# Editing a minibinder against an aminoglycoside phosphotransferase domain protein

The starting design was a 71-residue minibinder against an aminoglycoside phosphotransferase domain-containing protein from Actinomycetes.

Target sequence: MIHGDAWQGNLVVPRSTDPVLLDLDKVSLGQREWDLVQLAVDYTDFRRITDSQYRDFVDAYGGYDVTRWSGYRVLADIQELRWVGFAIGRTDSGRAAAAEAHHRIACLRGSIPKPWTWTAL

Starting binder: GLFAEFLELVKRFFERNFRGGDKDGDPFSRISPEEAVRYLMAAFADDNGDDNDDFAELLREVVDELDEELQ

The binder's first helix laid L2, F6, L9 and F13 along a largely hydrophobic target surface including V74, I78, L81, I88 and I105. Its second helix covered target I78 and R82, and the connecting loop reached target W69.

All structures were computed, and every effect reflects a prediction model's assessment of the interface, not a measurement. Each mutant was made from and compared with the template, the best design so far. Edited positions are always the binder's.

## Y39→Q + F44→T

Y39 rested on target I78, and F44 on target R82 and G85. The mutant was predicted to engage the target about as strongly as the template. The binder shifted and both replacements only grazed the target, suggesting neither ring was essential in this pose.

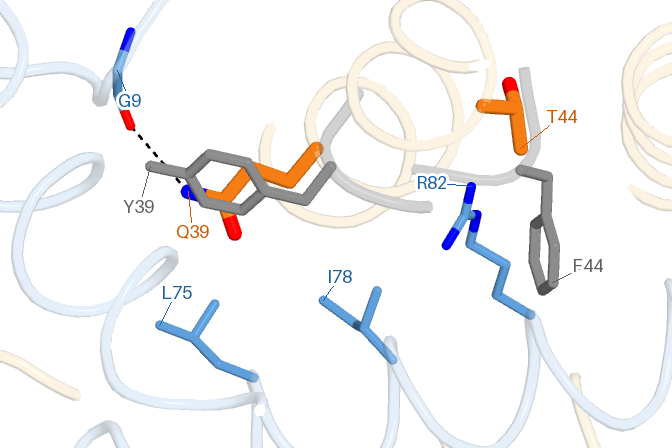
Y39→Q + F44→T near target L75, I78 and R82, with old side chains gray, new ones orange and target residues blue. Throughout, dashed lines are the polar contacts of just the one model drawn; some don't hold up in repeat predictions, and the text doesn't count them.

## E5→N + N17→E

E5 lay against target I105 and formed a salt bridge with target R109, while N17 touched target V74. This mutant was expected to bind far more weakly than the template. No reliable pose emerged. Asparagine is a poor helix former, and E17 might repel target D77, but either edit could have been responsible.

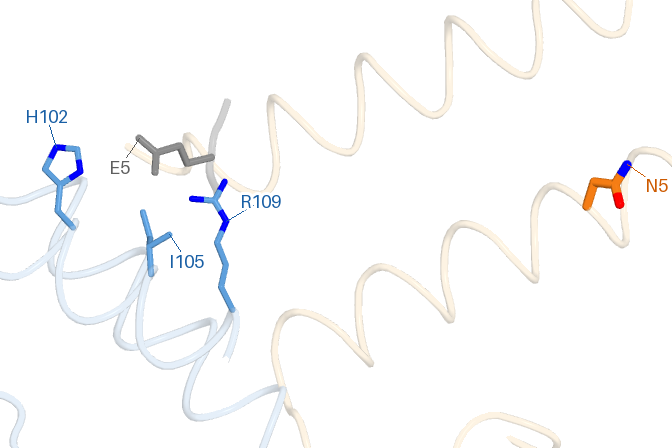
E5→N near target H102, I105 and R109.

## F13→L + A36→E

F13 sat among target V74, D77, I78 and L81, while A36 brushed target I78. We'd expect weaker binding than the template's. The binder's placement became uncertain. Leucine may have underfilled the ring's space, or glutamate may have brought charge too near a hydrophobic patch.

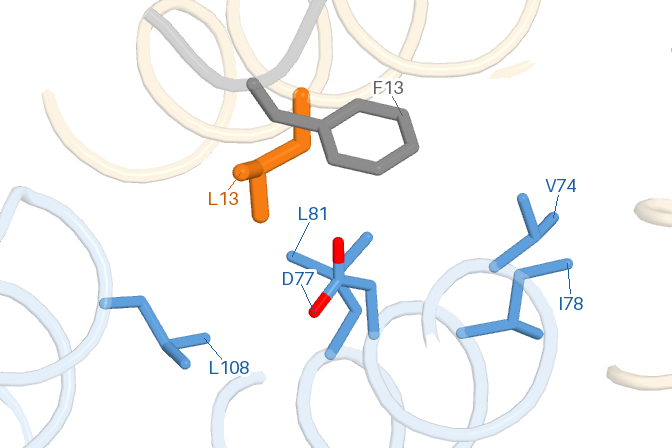
F13→L among target V74, D77, I78 and L81.

## E5→P + F28→L

E5 contacted target I105 and R109, whereas loop residue F28 had no steady partner. In the model, the mutant engaged the target far more weakly than the template. It found no dependable pose. Proline is the likelier cause, since it lacks the backbone NH used in helical hydrogen bonding.

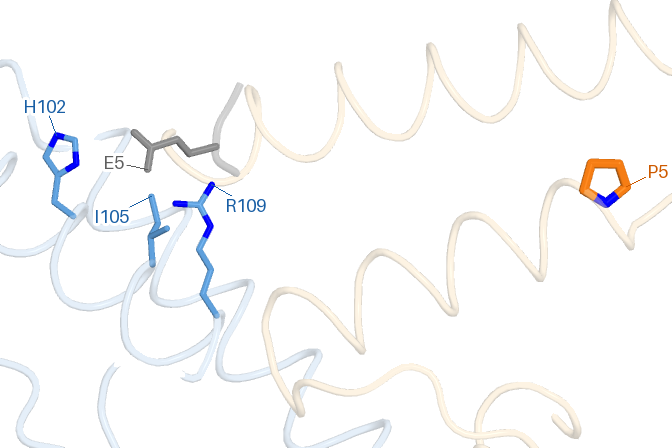
E5→P near target H102, I105 and R109.

## E5→I + F28→M

The same positions changed, again removing the E5 salt bridge to target R109. Predicted binding was on par with the template's. I5 kept the contact with target I105, and M28 skimmed target S70 and G71. In a shifted pose, binder E8 paired with target R109 instead, so position 5 apparently did not need a charge.

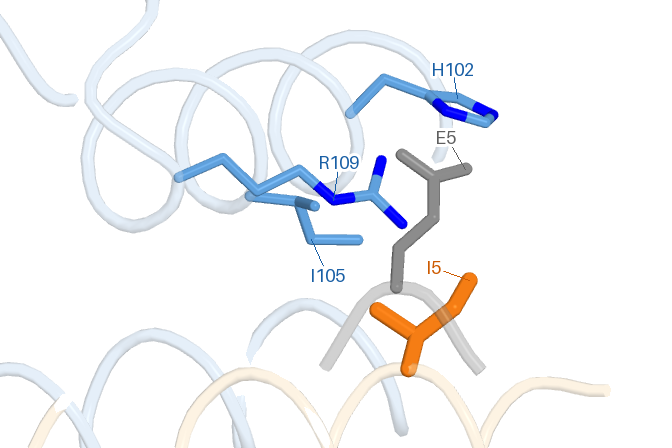
E5→I near target H102, I105 and R109.

## F28→P + S29→T

F28 made no lasting contact, but S29 leaned on target W69 and shared a backbone hydrogen bond with it. We'd expect binding similar to the template's. P28 grazed target S70, and T29 settled against target V74, perhaps trading one modest contact for another.

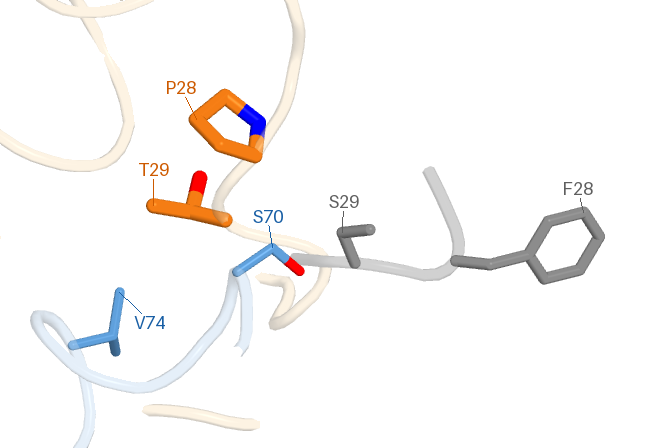
F28→P + S29→T near target S70 and V74.

## R16→E + F44→M

R16 formed a salt bridge with target D77, and F44 covered target R82 and G85. The modelled mutant held the target less strongly than the template did. Neither replacement kept a steady contact, and binder I31 and A43 lost their packing as the pose moved. Placing an acid near target D77 was a plausible cause, though it was not tested alone.

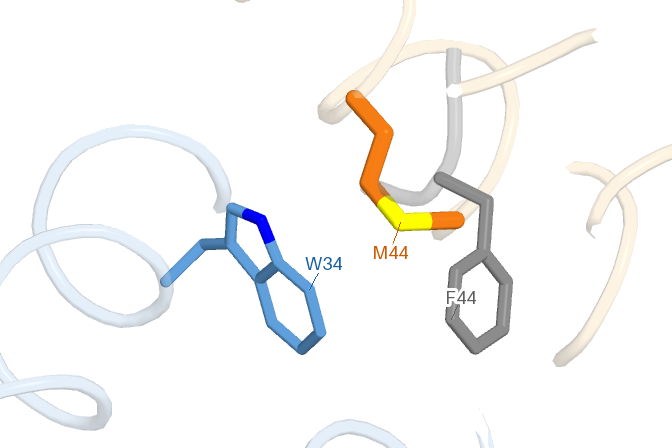
F44→M, shown with target W34.

## F18→E + I31→M

F18 brushed target V74, and I31 nestled against target V74 and L75. This mutant was predicted to bind more weakly than the template. Its pose could not be established. The nonpolar patch may have disfavored a nearby charge, or preferred branched isoleucine to flexible methionine.

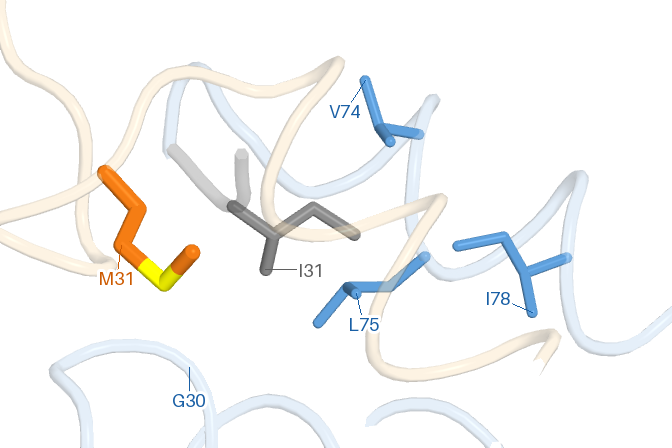
I31→M near target V74, L75 and I78.

## F28→L + S29→T

F28 had no regular partner, while S29 was hydrogen-bonded to target W69. We'd expect binding on par with the template's. The pose shifted, leaving L28 unengaged and T29 just reaching target S70. Tolerance of F28→L here pointed to proline as the problem in E5→P + F28→L.

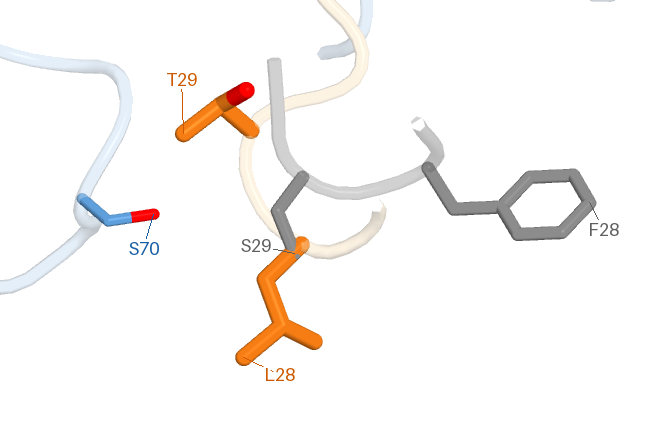
F28→L + S29→T near target S70.

## S29→L + N48→E

S29 contacted target W69, and N48 had no stable contact. The mutant was computed to engage the target about as strongly as the template. L29 lay on target V74 while E48 stayed free, so position 29 seemed to accept a larger nonpolar side chain without benefiting.

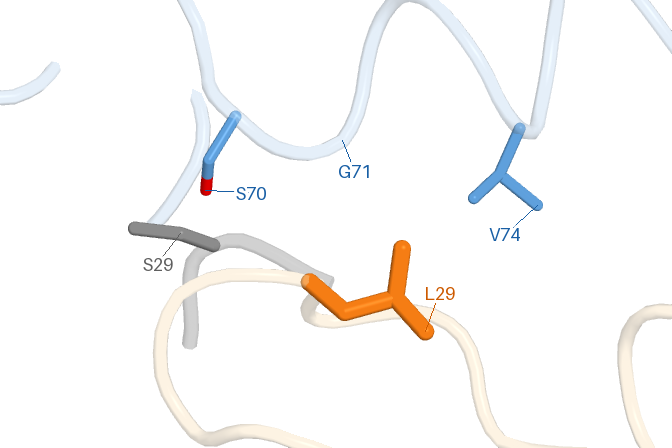
S29→L near target S70, G71 and V74.

## F18→M + R30→F

F18 and R30 lightly touched target V74 and S70, respectively. Binding was expected to roughly match the template's. In a shifted pose, F30 rested on target W69 and G71, and M18 lost contact. The gain and loss may have cancelled, or both may have been minor.

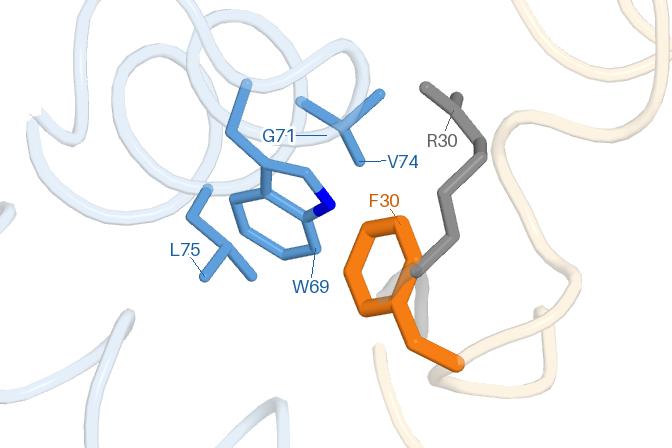
R30→F near target W69, G71, V74 and L75.

## L2→M + A43→Q

L2 sat against target I88, A101 and H102, and A43 against target R82. We'd expect weaker binding than the template's. No trustworthy pose was found. Glutamine may have crowded a space suited to alanine, or methionine may have fitted less snugly than leucine.

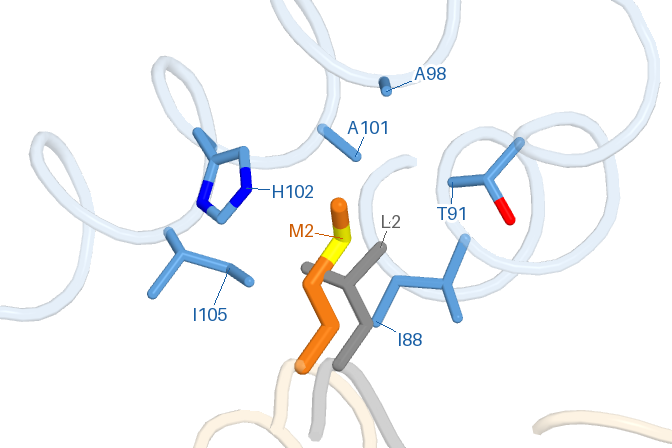
L2→M near target I88, A101 and H102.

## L2→F + F28→Q

L2 occupied the site formed by target I88, A101 and H102, while F28 had no consistent contact. The mutant was predicted to engage the target more strongly than the template, and it became the new template.

F2 kept all three contacts and added target T91, A98 and I105, whereas Q28 only skimmed target S70. As the pose adjusted, binder N17 gained a hydrogen bond to target D77 and binder F18 settled onto target V74. A ring filling the site more completely seemed the likeliest explanation, although the two edits were not separated.

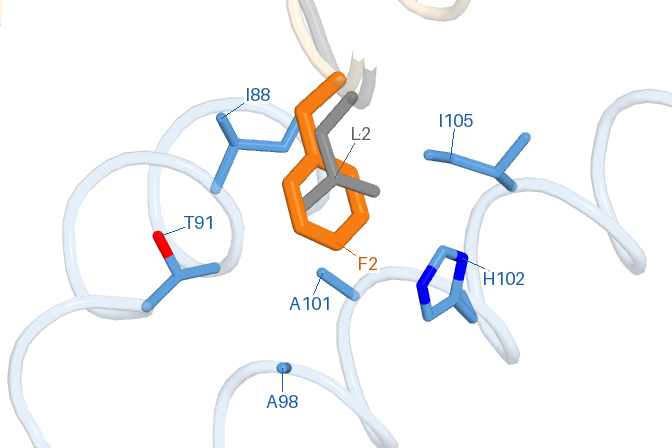
L2→F among target I88, T91, A98, A101, H102 and I105.

## L9→V + E35→R

In the new template, L9 packed against target I105 and L108, and E35 hydrogen-bonded to target S28. This mutant was expected to bind more weakly than the template. The pose moved, V9 retained only target L108, and R35 had no steady partner. Valine's shorter reach and the lost hydrogen bond could both have mattered.

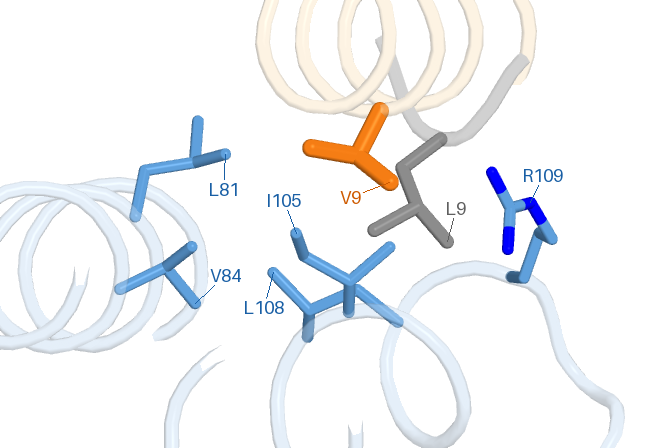
L9→V near target I105, L108 and R109.

## L9→K + F44→M

L9 lay on target I105 and L108, and F44 on target R82. We'd expect far weaker binding than the template's. No credible pose remained. Lysine probably put a positive charge into a hydrophobic contact near target R109. However, both mutants containing F44→M lost ground, so it may have contributed.

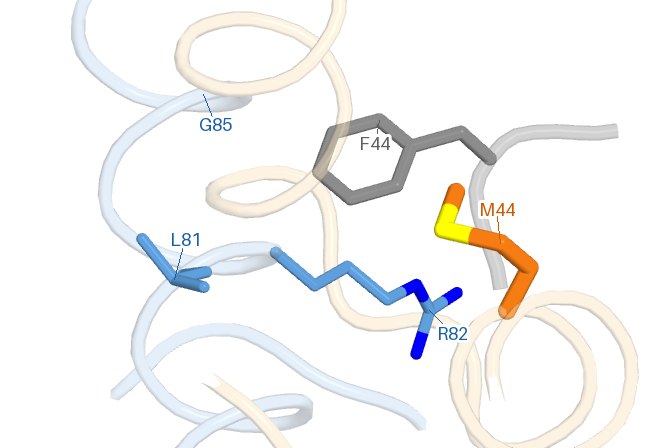
F44→M near target L81, R82 and G85.

## F3→L + Y39→P

F3 touched target I88, and Y39 now lay against target V27, L29, W34 and L75. The modelled mutant engaged the target less strongly than the template. L3 lost contact, P39 moved toward target I78 and R82, and binder N17 lost its bond to target D77. Proline may have distorted the second helix, besides removing a ring that was more involved than in the starting pose.

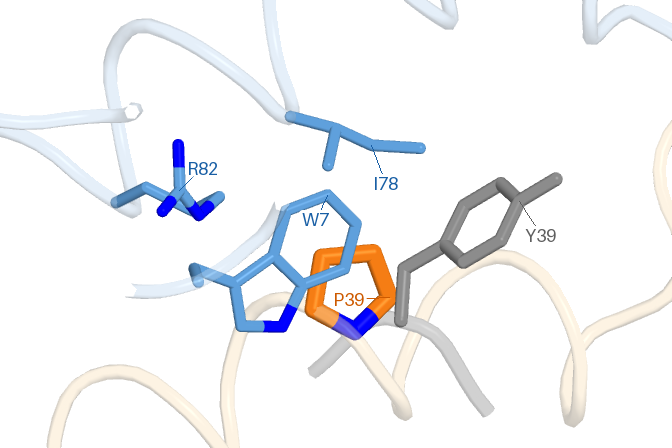
Y39→P near target W7, I78 and R82.

## S29→T + R38→E

S29 now only grazed target S70, and R38 brushed target K26 and V27. This mutant was predicted to bind more strongly than the template, and both edits were carried forward.

T29 made backbone hydrogen bonds with target W69 and S70, plus another hydrogen bond to S70. E38 had no steady contact, though the charge reversal may have eased repulsion from target K26. Since S29→T brought no gain in two earlier pairings, any benefit from it probably depended on the altered template or on R38→E.

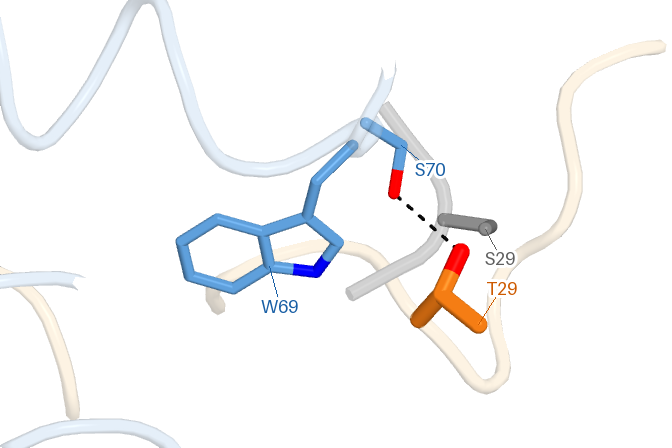
S29→T near target W69 and S70.

## R30→G + D50→I

R30 lightly touched target S70, and D50 had no lasting contact. We'd expect stronger binding than the template's, so this mutant replaced it.

I50 packed onto target G85, where the absence of a side chain leaves room for a nonpolar group. G30 skimmed target W69, S70 and G71, and its flexibility may have helped binder T29 exchange its bond to target W69 for a backbone-to-backbone bond with target G71. In the shifted pose, binder D46 also formed a salt bridge with target R82. Neither edit could be credited alone.

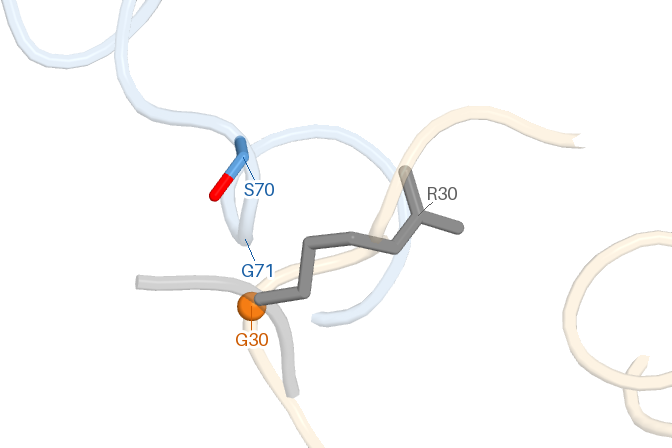
R30→G near target S70 and G71.

## The best design

The overall best carried L2→F + F28→Q + S29→T + R30→G + R38→E + D50→I. It had a confidently modelled interface and was predicted to bind far more strongly than the starting design.

Final binder: GFFAEFLELVKRFFERNFRGGDKDGDPQTGISPEEAVEYLMAAFADDNGIDNDDFAELLREVVDELDEELQ

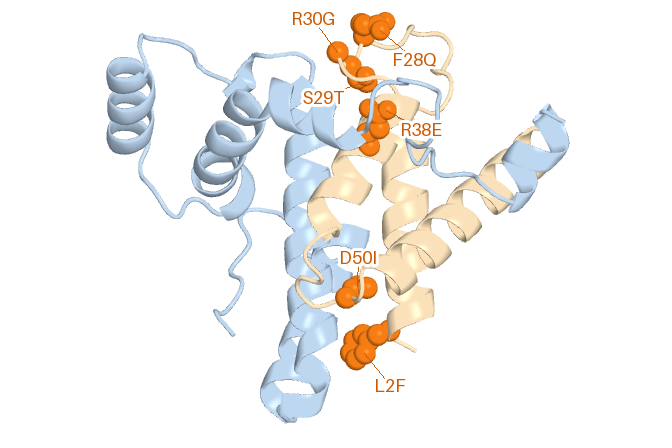
The final complex, with the target pale blue, the binder pale orange and side chains that differ from the start as orange spheres.

## What this target wants from a binder

The predictions favor a first helix with large hydrophobic side chains: phenylalanine at binder position 2 between target I88 and H102, F6 over target L81 and V84, L9 against target I105 and L108, and F13 over target V74 and I78. Beside that stripe, binder R16 and N17 supply polar partners for target D77. Binder position 5 can meet target I105 with either glutamate or isoleucine.

In the connecting loop, the models favor T29 followed by a flexible G30, with I31 on target V74 and L75. Binder position 28 tolerates varied side chains. Further along, the favored arrangement has binder Y39 on target V27 and L75, a small residue at 43, F44 and D46 around target R82, and nonpolar I50 over target G85.

The predictions argue against proline in the helices, smaller side chains at binder positions 9 and 13, charge at 9, and acids near target D77. Because every edit came in a pair, these single-position preferences remain inferences.